# Reading a nanobody interface on a bacterial TfoX domain

The surface this nanobody covers is mostly helical. One helix presents charged side chains followed by small and hydrophobic ones, with a short loop and a second helix nearby. It belongs to a bacterial TfoX N-terminal domain-containing protein.

Target sequence: MDPRVNSFIEFVRDQLRDLGNTTFRRMFGGYGIYAGETFFGILHAGRLYFKTNTASRVRYRDRGMEALRATAKQTLTNYYEVPADVLEDSEVLTEWARQSIAVAGIRDTRTAPARSRAKKK

Starting nanobody: EVQLVESGGGVVQPGGSLRLSCAASGSIDRIYDMYWYRQAAGIERELIATISSIGRTFYVDSVKGRFTISRDNSENTMYLQMNSLRAEDTGLYYCAAYFNAGGHFGLYWGQGTLVTVSS

In silico complex, binder last:
């Protein structure tokens, strides 16, 4: 692993410590970021991207941030770069991350009275 | 131990109003953000509103201006005021919250409450 990539992963992990259980999984061209089973972020080419929907991406676009260009021909239109000032403020970064986790919509029923994760309907 | 319980769903005519509640209970160290989702028949569940512990809110365009999310941190309760309801708003409404409970962080869900908007 490139020492610079490892240092960036550890920086992001520390900034997001108040999310609790986060993991980083290698993917093509970078790393996927998970809260439990929820895939909500991407590290790619030294930059951090969070999952968005139409409403949540407004504050990224207002900062001039763009969608992740994974290759010359592929753009992940739901993932936007996190602005540097947000990245460097752990509390703000974690708030933005929680919104991305919510946008991903993963259902965790292990502590709720609802049924455990079921197969298809 | 941790539970989220929604209430306030029901049947209402178009143009009407409903107020949903979501109460959190159990051994909770901290509640961060709280959320409302809805799921209409044949459609994937969607996040429709968010409120942070300090009151910052986000809404999807389809409900902005008609729905208001709020929370009472002293009672660990969140609300969704739904005005100007339309047939398209029919569905199961779920609350969710990002918790820390005994060092276990994560997104936790309620069971849902049904809202039916029909003449």
């Amino acid at each position: 692993m490139d020492p610079r990539v490892n240092s960036f992963i550890e920086f992001v992990r520390d900034q997001l410590r108040d999310l609790g259980n986060t993991t980083f999984r290698r993917m093509f061209g970078g790393y996927g970021i998970y809260a439990g089973e929820t895939f909500f972020g991407i590290l790619h080419a030294g930059r951090l991207y969070f999952k968005t929907n139409t409403a949540s991406r407004v504050r990224y676009r207002d900062r001039g941030m763009e969608a992740l260009r994974a290759t010359a021909k592929q753009t992940l239109t739901n993932y936007y770069e996190v602005p540097a000032d947000v990245l460097e403020d752990s509390e703000v970064l974690t708030e933005w991350a929680r919104q991305s986790i919510a946008v991903a919509g993963i259902r965790d029923t292990r502590t709720a009275p609802a049924r455990s994760r079921a197969k298809k309907k | 131990e941790v539970q989220l319980v929604e209430s306030g769903g029901g049947v209402v005519q178009p143009g009407g109003s409903l107020r949903l509640s979501c109460a959190a209970s159990g051994s909770i160290d901290r509640i961060y953000d709280m959320y409302w989702y809805r799921q209409a028949a044949g459609i994937e569940r969607e996040l429709i509103a968010t409120i942070s512990s300090i009151g910052r809110t986000f809404y999807v365009d389809s409900v902005k201006g008609r729905f208001t999310i709020s929370r009472d941190n002293s009672e660990n309760t969140m609300y969704l005021q739904m005005n100007s309801l339309r047939a398209e708003d029919t569905g199961l409404y779920y609350c969710a919250a990002y918790f820390n409970a005994g060092g276990h962080f994560g997104l936790y869900w309620g069971q849902g409450t049904l809202v039916t908007v029909s003449s």

Every structure and binding outcome here comes from computation, not experiment. Numbering runs sequentially along each chain, without an antibody scheme.

At the start, binder Y32, D33, Y35 and Y98 gather around target R98. The binder's three variable loops, CDR1 to CDR3, all reach the target, as does part of its framework. Each trial is compared with the best design so far, called the reference.

## Trial 1: T50P/Y59D/L107V

T50P/Y59D/L107V scores far below the starting design. In CDR2, binder T50 hydrogen-bonds to target Q99 and Y59 grazes target A55, while L107 in CDR3 brushes target I101. The variant cannot be placed reliably. Proline removes a hydroxyl and may distort the backbone, but its effect is not separable from the others.

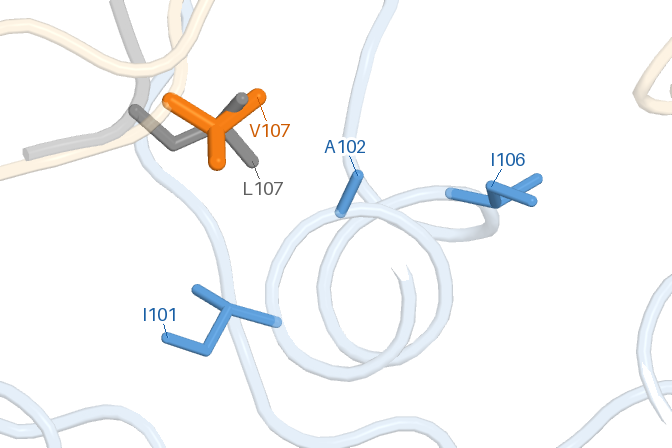
L107V beside target I101, A102 and I106, with the old side chain gray, the new one orange and target residues blue. Only one of the repeated predictions is pictured each time, with dashes for its possible hydrogen bonds; the text goes by what most predictions agree on, which may be fewer bonds.

## Trial 2: Y32F/F105H

Y32F/F105H is predicted to be very harmful. Binder Y32 in CDR1 rests against target R98, and F105 in CDR3 covers target D18, L19 and G20. No dependable pose emerges afterward. Either the missing tyrosine hydroxyl or histidine's smaller, more polar ring could be responsible.

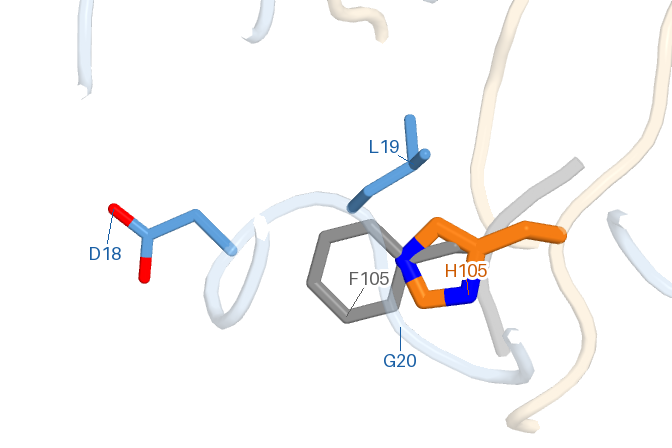
F105H with target D18, L19 and G20.

## Trial 3: Y35N/Y108F

With Y35N/Y108F, the modelled interaction gets much weaker. Binder Y35 in CDR1 hydrogen-bonds to the backbone of target R98 and lies against A102, whereas Y108 in CDR3 has no lasting contact. The variant's placement is uncertain, but asparagine is plausibly too short and polar to replace the ring.

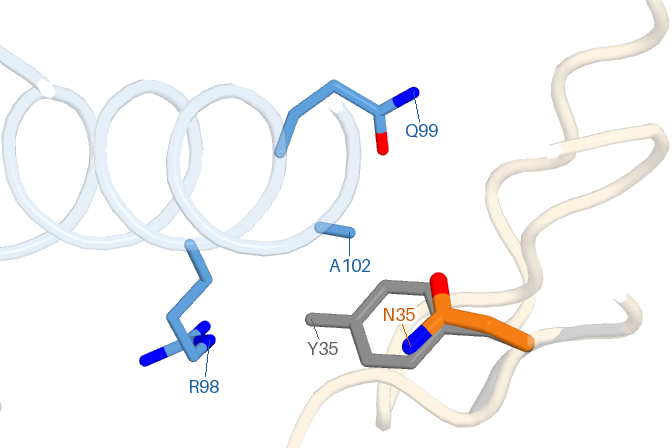
Y35N laid onto the reference pose, near target R98, Q99 and A102.

## Trial 4: Y35F/I54R/F58W

Y35F/I54R/F58W scores far above the starting design and becomes the reference. Binder F35 gives up the backbone hydrogen bond and packs against target R98 and A102. In CDR2, where I54 had no steady partner, R54 forms a salt bridge with target E91. The enlarged ring at binder position 58 trades target R59 for A55 and S56.

The pose shifts too. Binder S52 gains a hydrogen bond to target E95, framework E44 meets target I106 and pairs with R107, and binder T50 lets go of target Q99. Better charge matching and reseated rings probably outweigh the lost bonds, though no single substitution can take the credit.

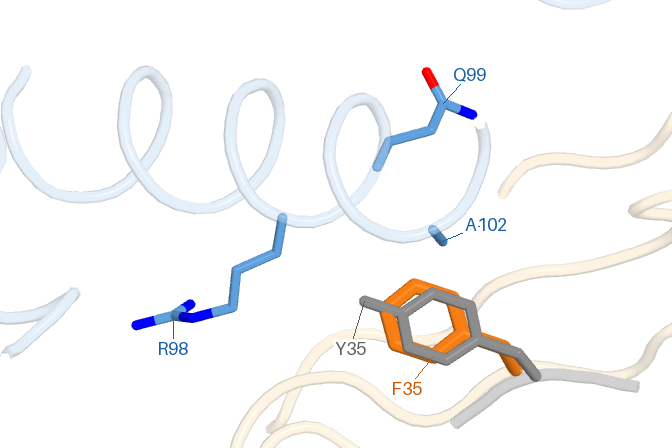
Y35F with target R98, Q99 and A102.

## Trial 5: F99I/H104R

F99I/H104R is predicted to be helpful, and both substitutions are carried forward into the new reference. Neither CDR3 position holds a steady target contact before or after. Elsewhere, binder W109 gains packing against target T111. An indirect effect on loop shape is possible, but the contacts do not clearly explain the gain.

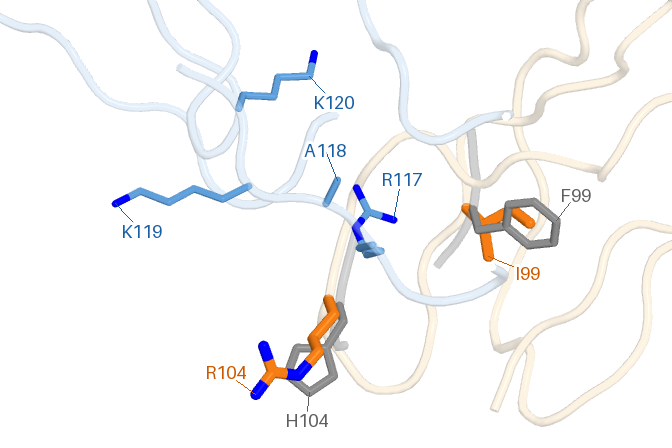
H104R and F99I with target R117, A118, K119 and K120.

## Trial 6: F35L/Y98F/Y108R

The modelled interaction for F35L/Y98F/Y108R is much weaker. In the reference, binder F35 lies on target R98 and A102. Binder Y98 in CDR3 nestles against target L19, R98 and I101 and hydrogen-bonds to the L19 backbone, while Y108 has no regular partner. The variant finds no convincing pose, perhaps because it loses both a flat ring at 35 and an anchoring hydroxyl at 98.

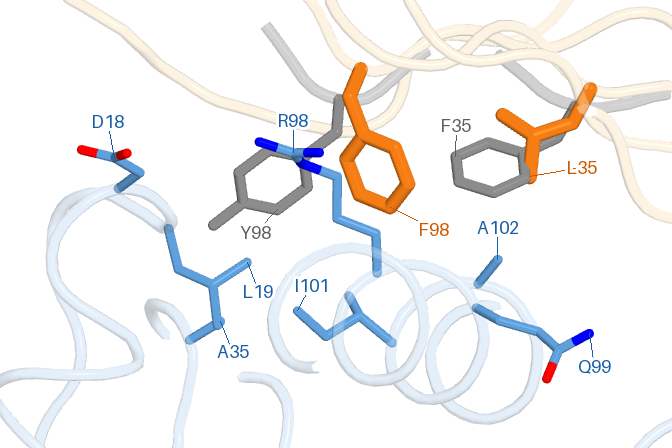
Y98F and F35L among target D18, L19, A35, R98, Q99, I101 and A102.

## Trial 7: F35Y/F105Y

F35Y/F105Y scores far below the reference. Binder Y105 covers target L19 and G20 just as phenylalanine does, and Y35 regains its hydrogen bond to the target R98 backbone. However, binder S52 loses target E95, and R54 stops packing against target E91. One reading is that satisfying the hydroxyl at 35 pulls CDR2 out of place, so that one bond costs several other contacts.

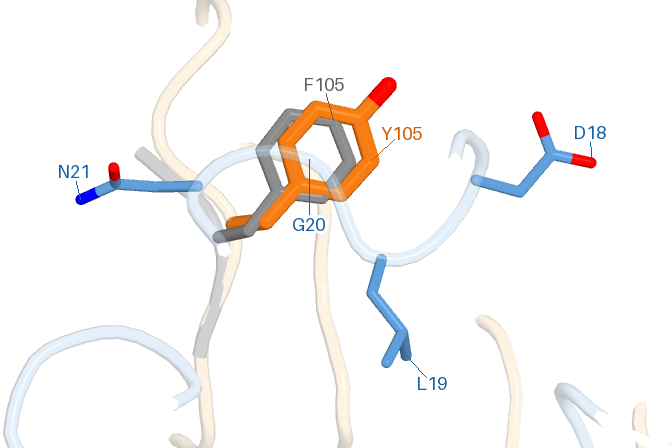
F105Y beside target D18, L19, G20 and N21.

## Trial 8: Y32H/G106H/L107T

Y32H/G106H/L107T is predicted to do considerable harm. Binder Y32 and L107 pack against target R98 and I101 respectively in the reference, while G106 makes no consistent contact. With no trustworthy pose, explanations are tentative: threonine offers less hydrophobic surface than leucine, histidine shrinks the ring at 32, and replacing glycine may strain CDR3.

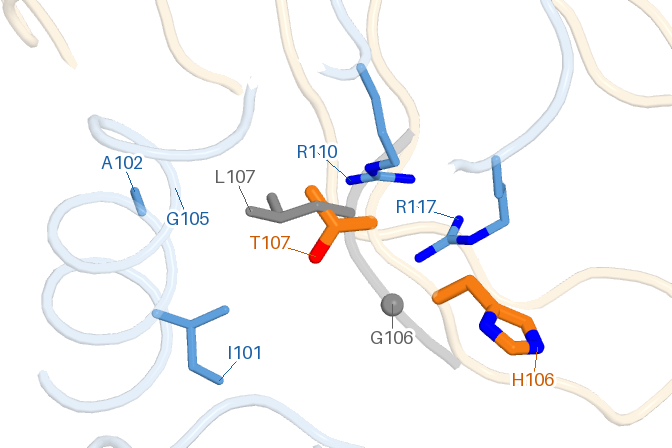
L107T and G106H laid onto the reference pose, with target I101, A102, G105, R110 and R117.

## Trial 9: S52K/R56H/Y98L

After S52K/R56H/Y98L, the modelled interaction weakens sharply. Binder S52 hydrogen-bonds to target E95, R56 forms salt bridges with target E91 and E95, and Y98 spans the gap from target L19 to R98 and I101. The new arrangement is unresolved. Mostly neutral histidine is probably a poor stand-in for arginine beside two acids, and leucine has neither tyrosine's ring nor its hydroxyl.

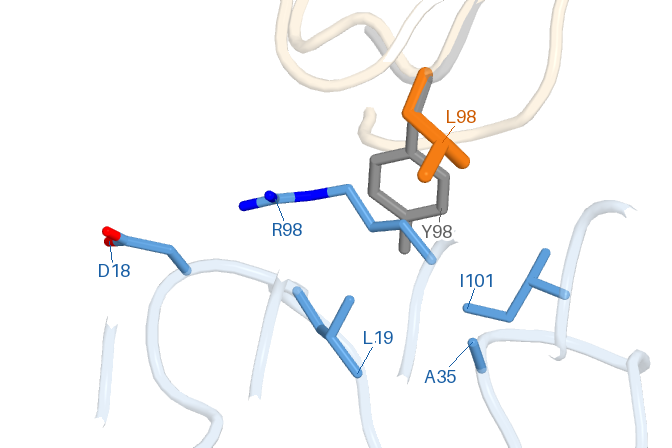
Y98L laid onto the reference pose, among target D18, L19, A35, R98 and I101.

## Trial 10: S52K/W58H

S52K/W58H lands far below the reference. The nanobody adopts a different pose, in which binder position 52 leaves target E95. Its lysine pairs with target D14, hydrogen-bonds to Q15 and sits close to the like-charged R17. Binder H58 keeps none of tryptophan's packing on target A55 and S56. Lysine's charge looks suited to E95, but it may be too long for the space serine occupies.

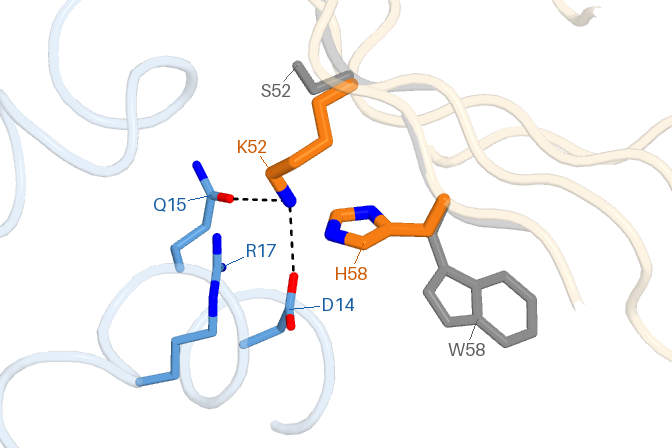
S52K and W58H with target D14, Q15 and R17, the reference binder laid onto the variant's pose.

## Trial 11: Y32K/R56Y

Y32K/R56Y is predicted to be strongly harmful. The variant has no reliable placement, but the old contacts suggest an electrostatic cause. Lysine puts a positive charge where binder Y32 leans on the positive target R98, and tyrosine removes the charge that pairs binder R56 with target E91 and E95.

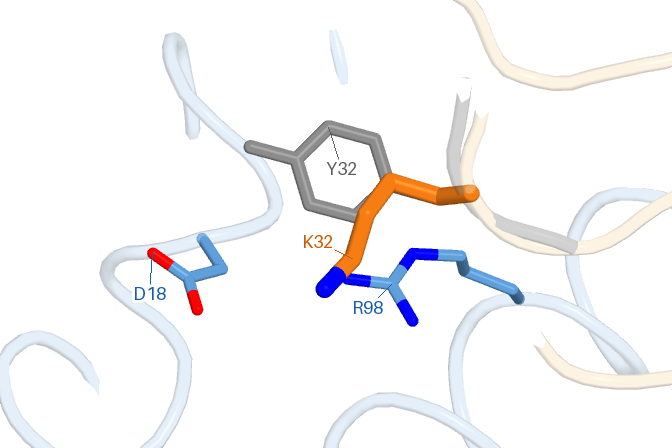
Y32K laid onto the reference pose, beside target D18 and R98.

## Trial 12: R30K/F35R

R30K/F35R makes the modelled interaction much weaker. Binder R30 in CDR1 has no stable target contact, and lysine preserves its charge. Suspicion therefore falls mainly on position 35, where a ring packed against target R98 and A102 becomes a cation that R98 could repel. No clear pose is available to confirm this.

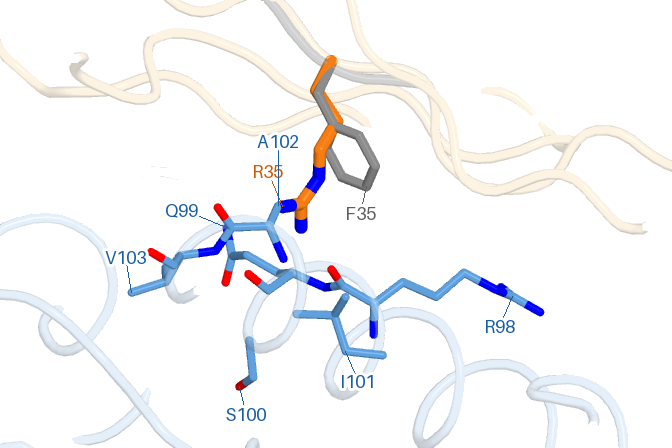
F35R laid onto the reference pose, along target residues R98 to V103.

## Trial 13: R30H/R54Y/Y98F

R30H/R54Y/Y98F scores far below the reference. Binder R30 has no firm contact to lose, but tyrosine cannot keep R54's salt bridge with target E91, and phenylalanine cannot make Y98's hydroxyl bond to target L19. The pose is left undetermined. Both trials containing Y98F fare badly, which suggests that the hydroxyl matters, although neither isolates it.

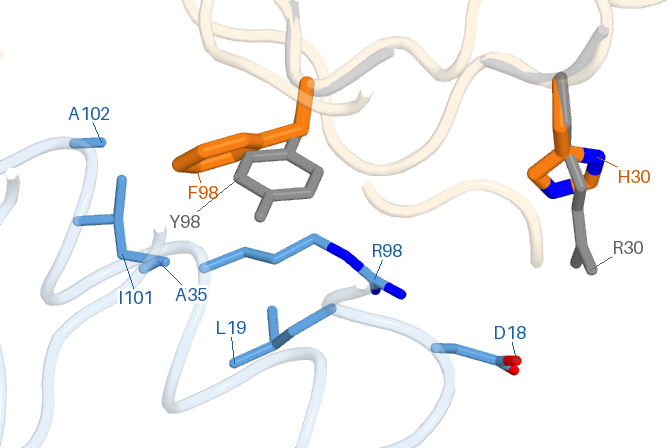
Y98F and R30H laid onto the reference pose, with target D18, L19, A35, R98, I101 and A102.

## Trial 14: D33Y/L107H/Y108V

For D33Y/L107H/Y108V, the predicted harm is large. Binder D33 in CDR1 forms a salt bridge with target R98, L107 touches target I101, and Y108 has no persistent partner. The variant does not settle into a credible pose. Exchanging the acid for a bulky neutral ring likely costs something, as may placing polar histidine against isoleucine.

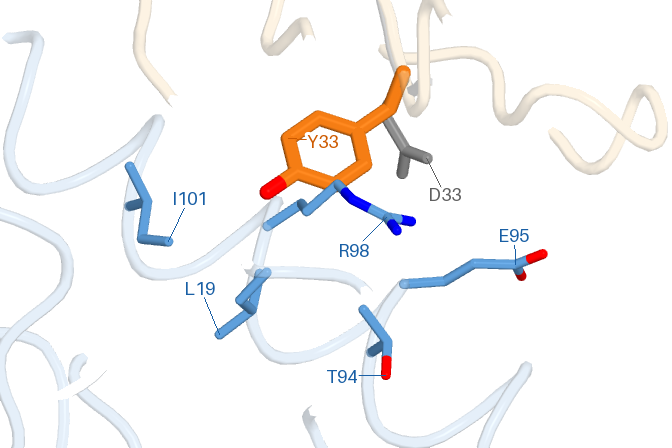
D33Y laid onto the reference pose, near target L19, T94, E95, R98 and I101.

## Trial 15: F35Y/R56N

With F35Y/R56N, the modelled interaction gets far weaker. Binder N56 only skims target E95, where arginine paired with both E91 and E95. Binder Y35 again bonds to the target R98 backbone, and again S52 loses target E95 and R54 loses its packing on target E91. The same losses in trial 7 point toward the shared F35Y, though the missing salt bridges probably contribute here.

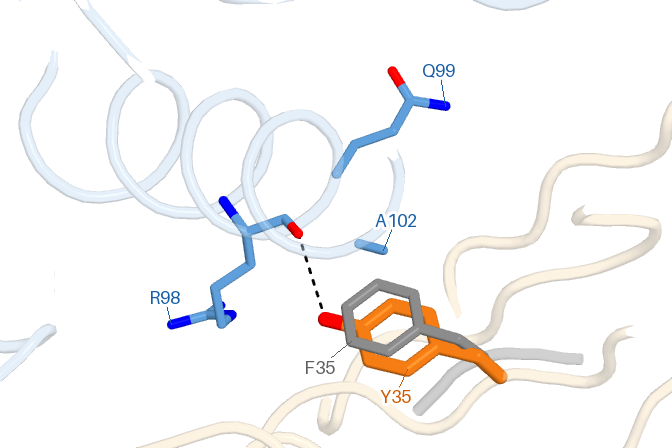
F35Y with target R98, Q99 and A102.

## Trial 16: Y32V/W58S/G106D

Y32V/W58S/G106D scores far below the reference. Small side chains replace two binder rings, Y32 on target R98 and W58 on target A55 and S56, and the resulting pose is unreliable. Lost packing is a reasonable explanation. Binder G106 lacks a steady contact, but aspartate there could also restrict CDR3.

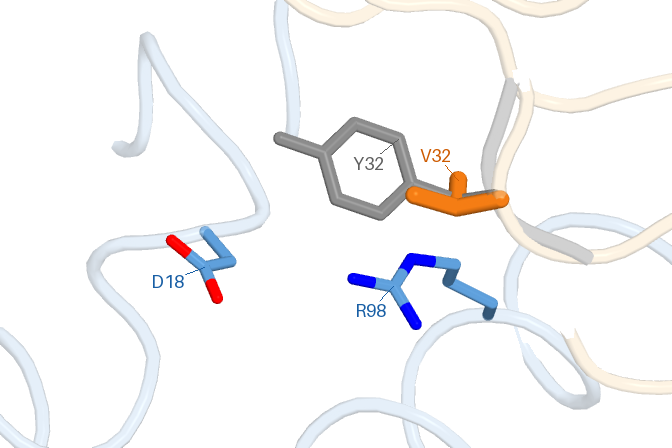
Y32V laid onto the reference pose, beside target D18 and R98.

## Y35F/I54R/F58W/F99I/H104R and what the target wants

The best design overall is the trial 5 variant, which carries Y35F/I54R/F58W/F99I/H104R. It scores far above the start, and its interface is predicted with confidence.

Final sequence: EVQLVESGGGVVQPGGSLRLSCAASGSIDRIYDMFWYRQAAGIERELIATISSRGRTWYVDSVKGRFTISRDNSENTMYLQMNSLRAEDTGLYYCAAYINAGGRFGLYWGQGTLVTVSS

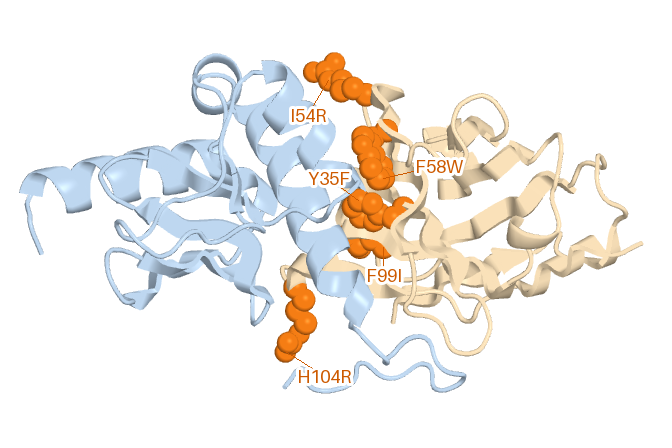
The whole final complex, with the target pale blue, the binder pale orange and side chains that differ from the start as orange spheres.

The predictions favor a binder that surrounds target R98 with aromatic rings and an acid: Y32, F35, Y98 and D33. Phenylalanine appears preferable at binder position 35, and tyrosine at 98, where a hydroxyl can reach the target L19 backbone. Opposite target E91 and E95, they favor arginines at binder positions 54 and 56 and a small hydrogen-bonding residue at 52.

Around this center, the favored side chains are large and hydrophobic: binder W58 on target A55 and S56, F105 on target L19 and G20, and L107 on target I101. Framework Y37, L47 and W109 add packing around target A102, G105 and T111, though no trial varies them.

Because substitutions come in groups, each preference is an inference. Taken together, the predictions argue against shrinking the contact rings, placing positive charge beside target R98, removing salt bridges, or adding a hydrogen bond at the expense of contacts elsewhere.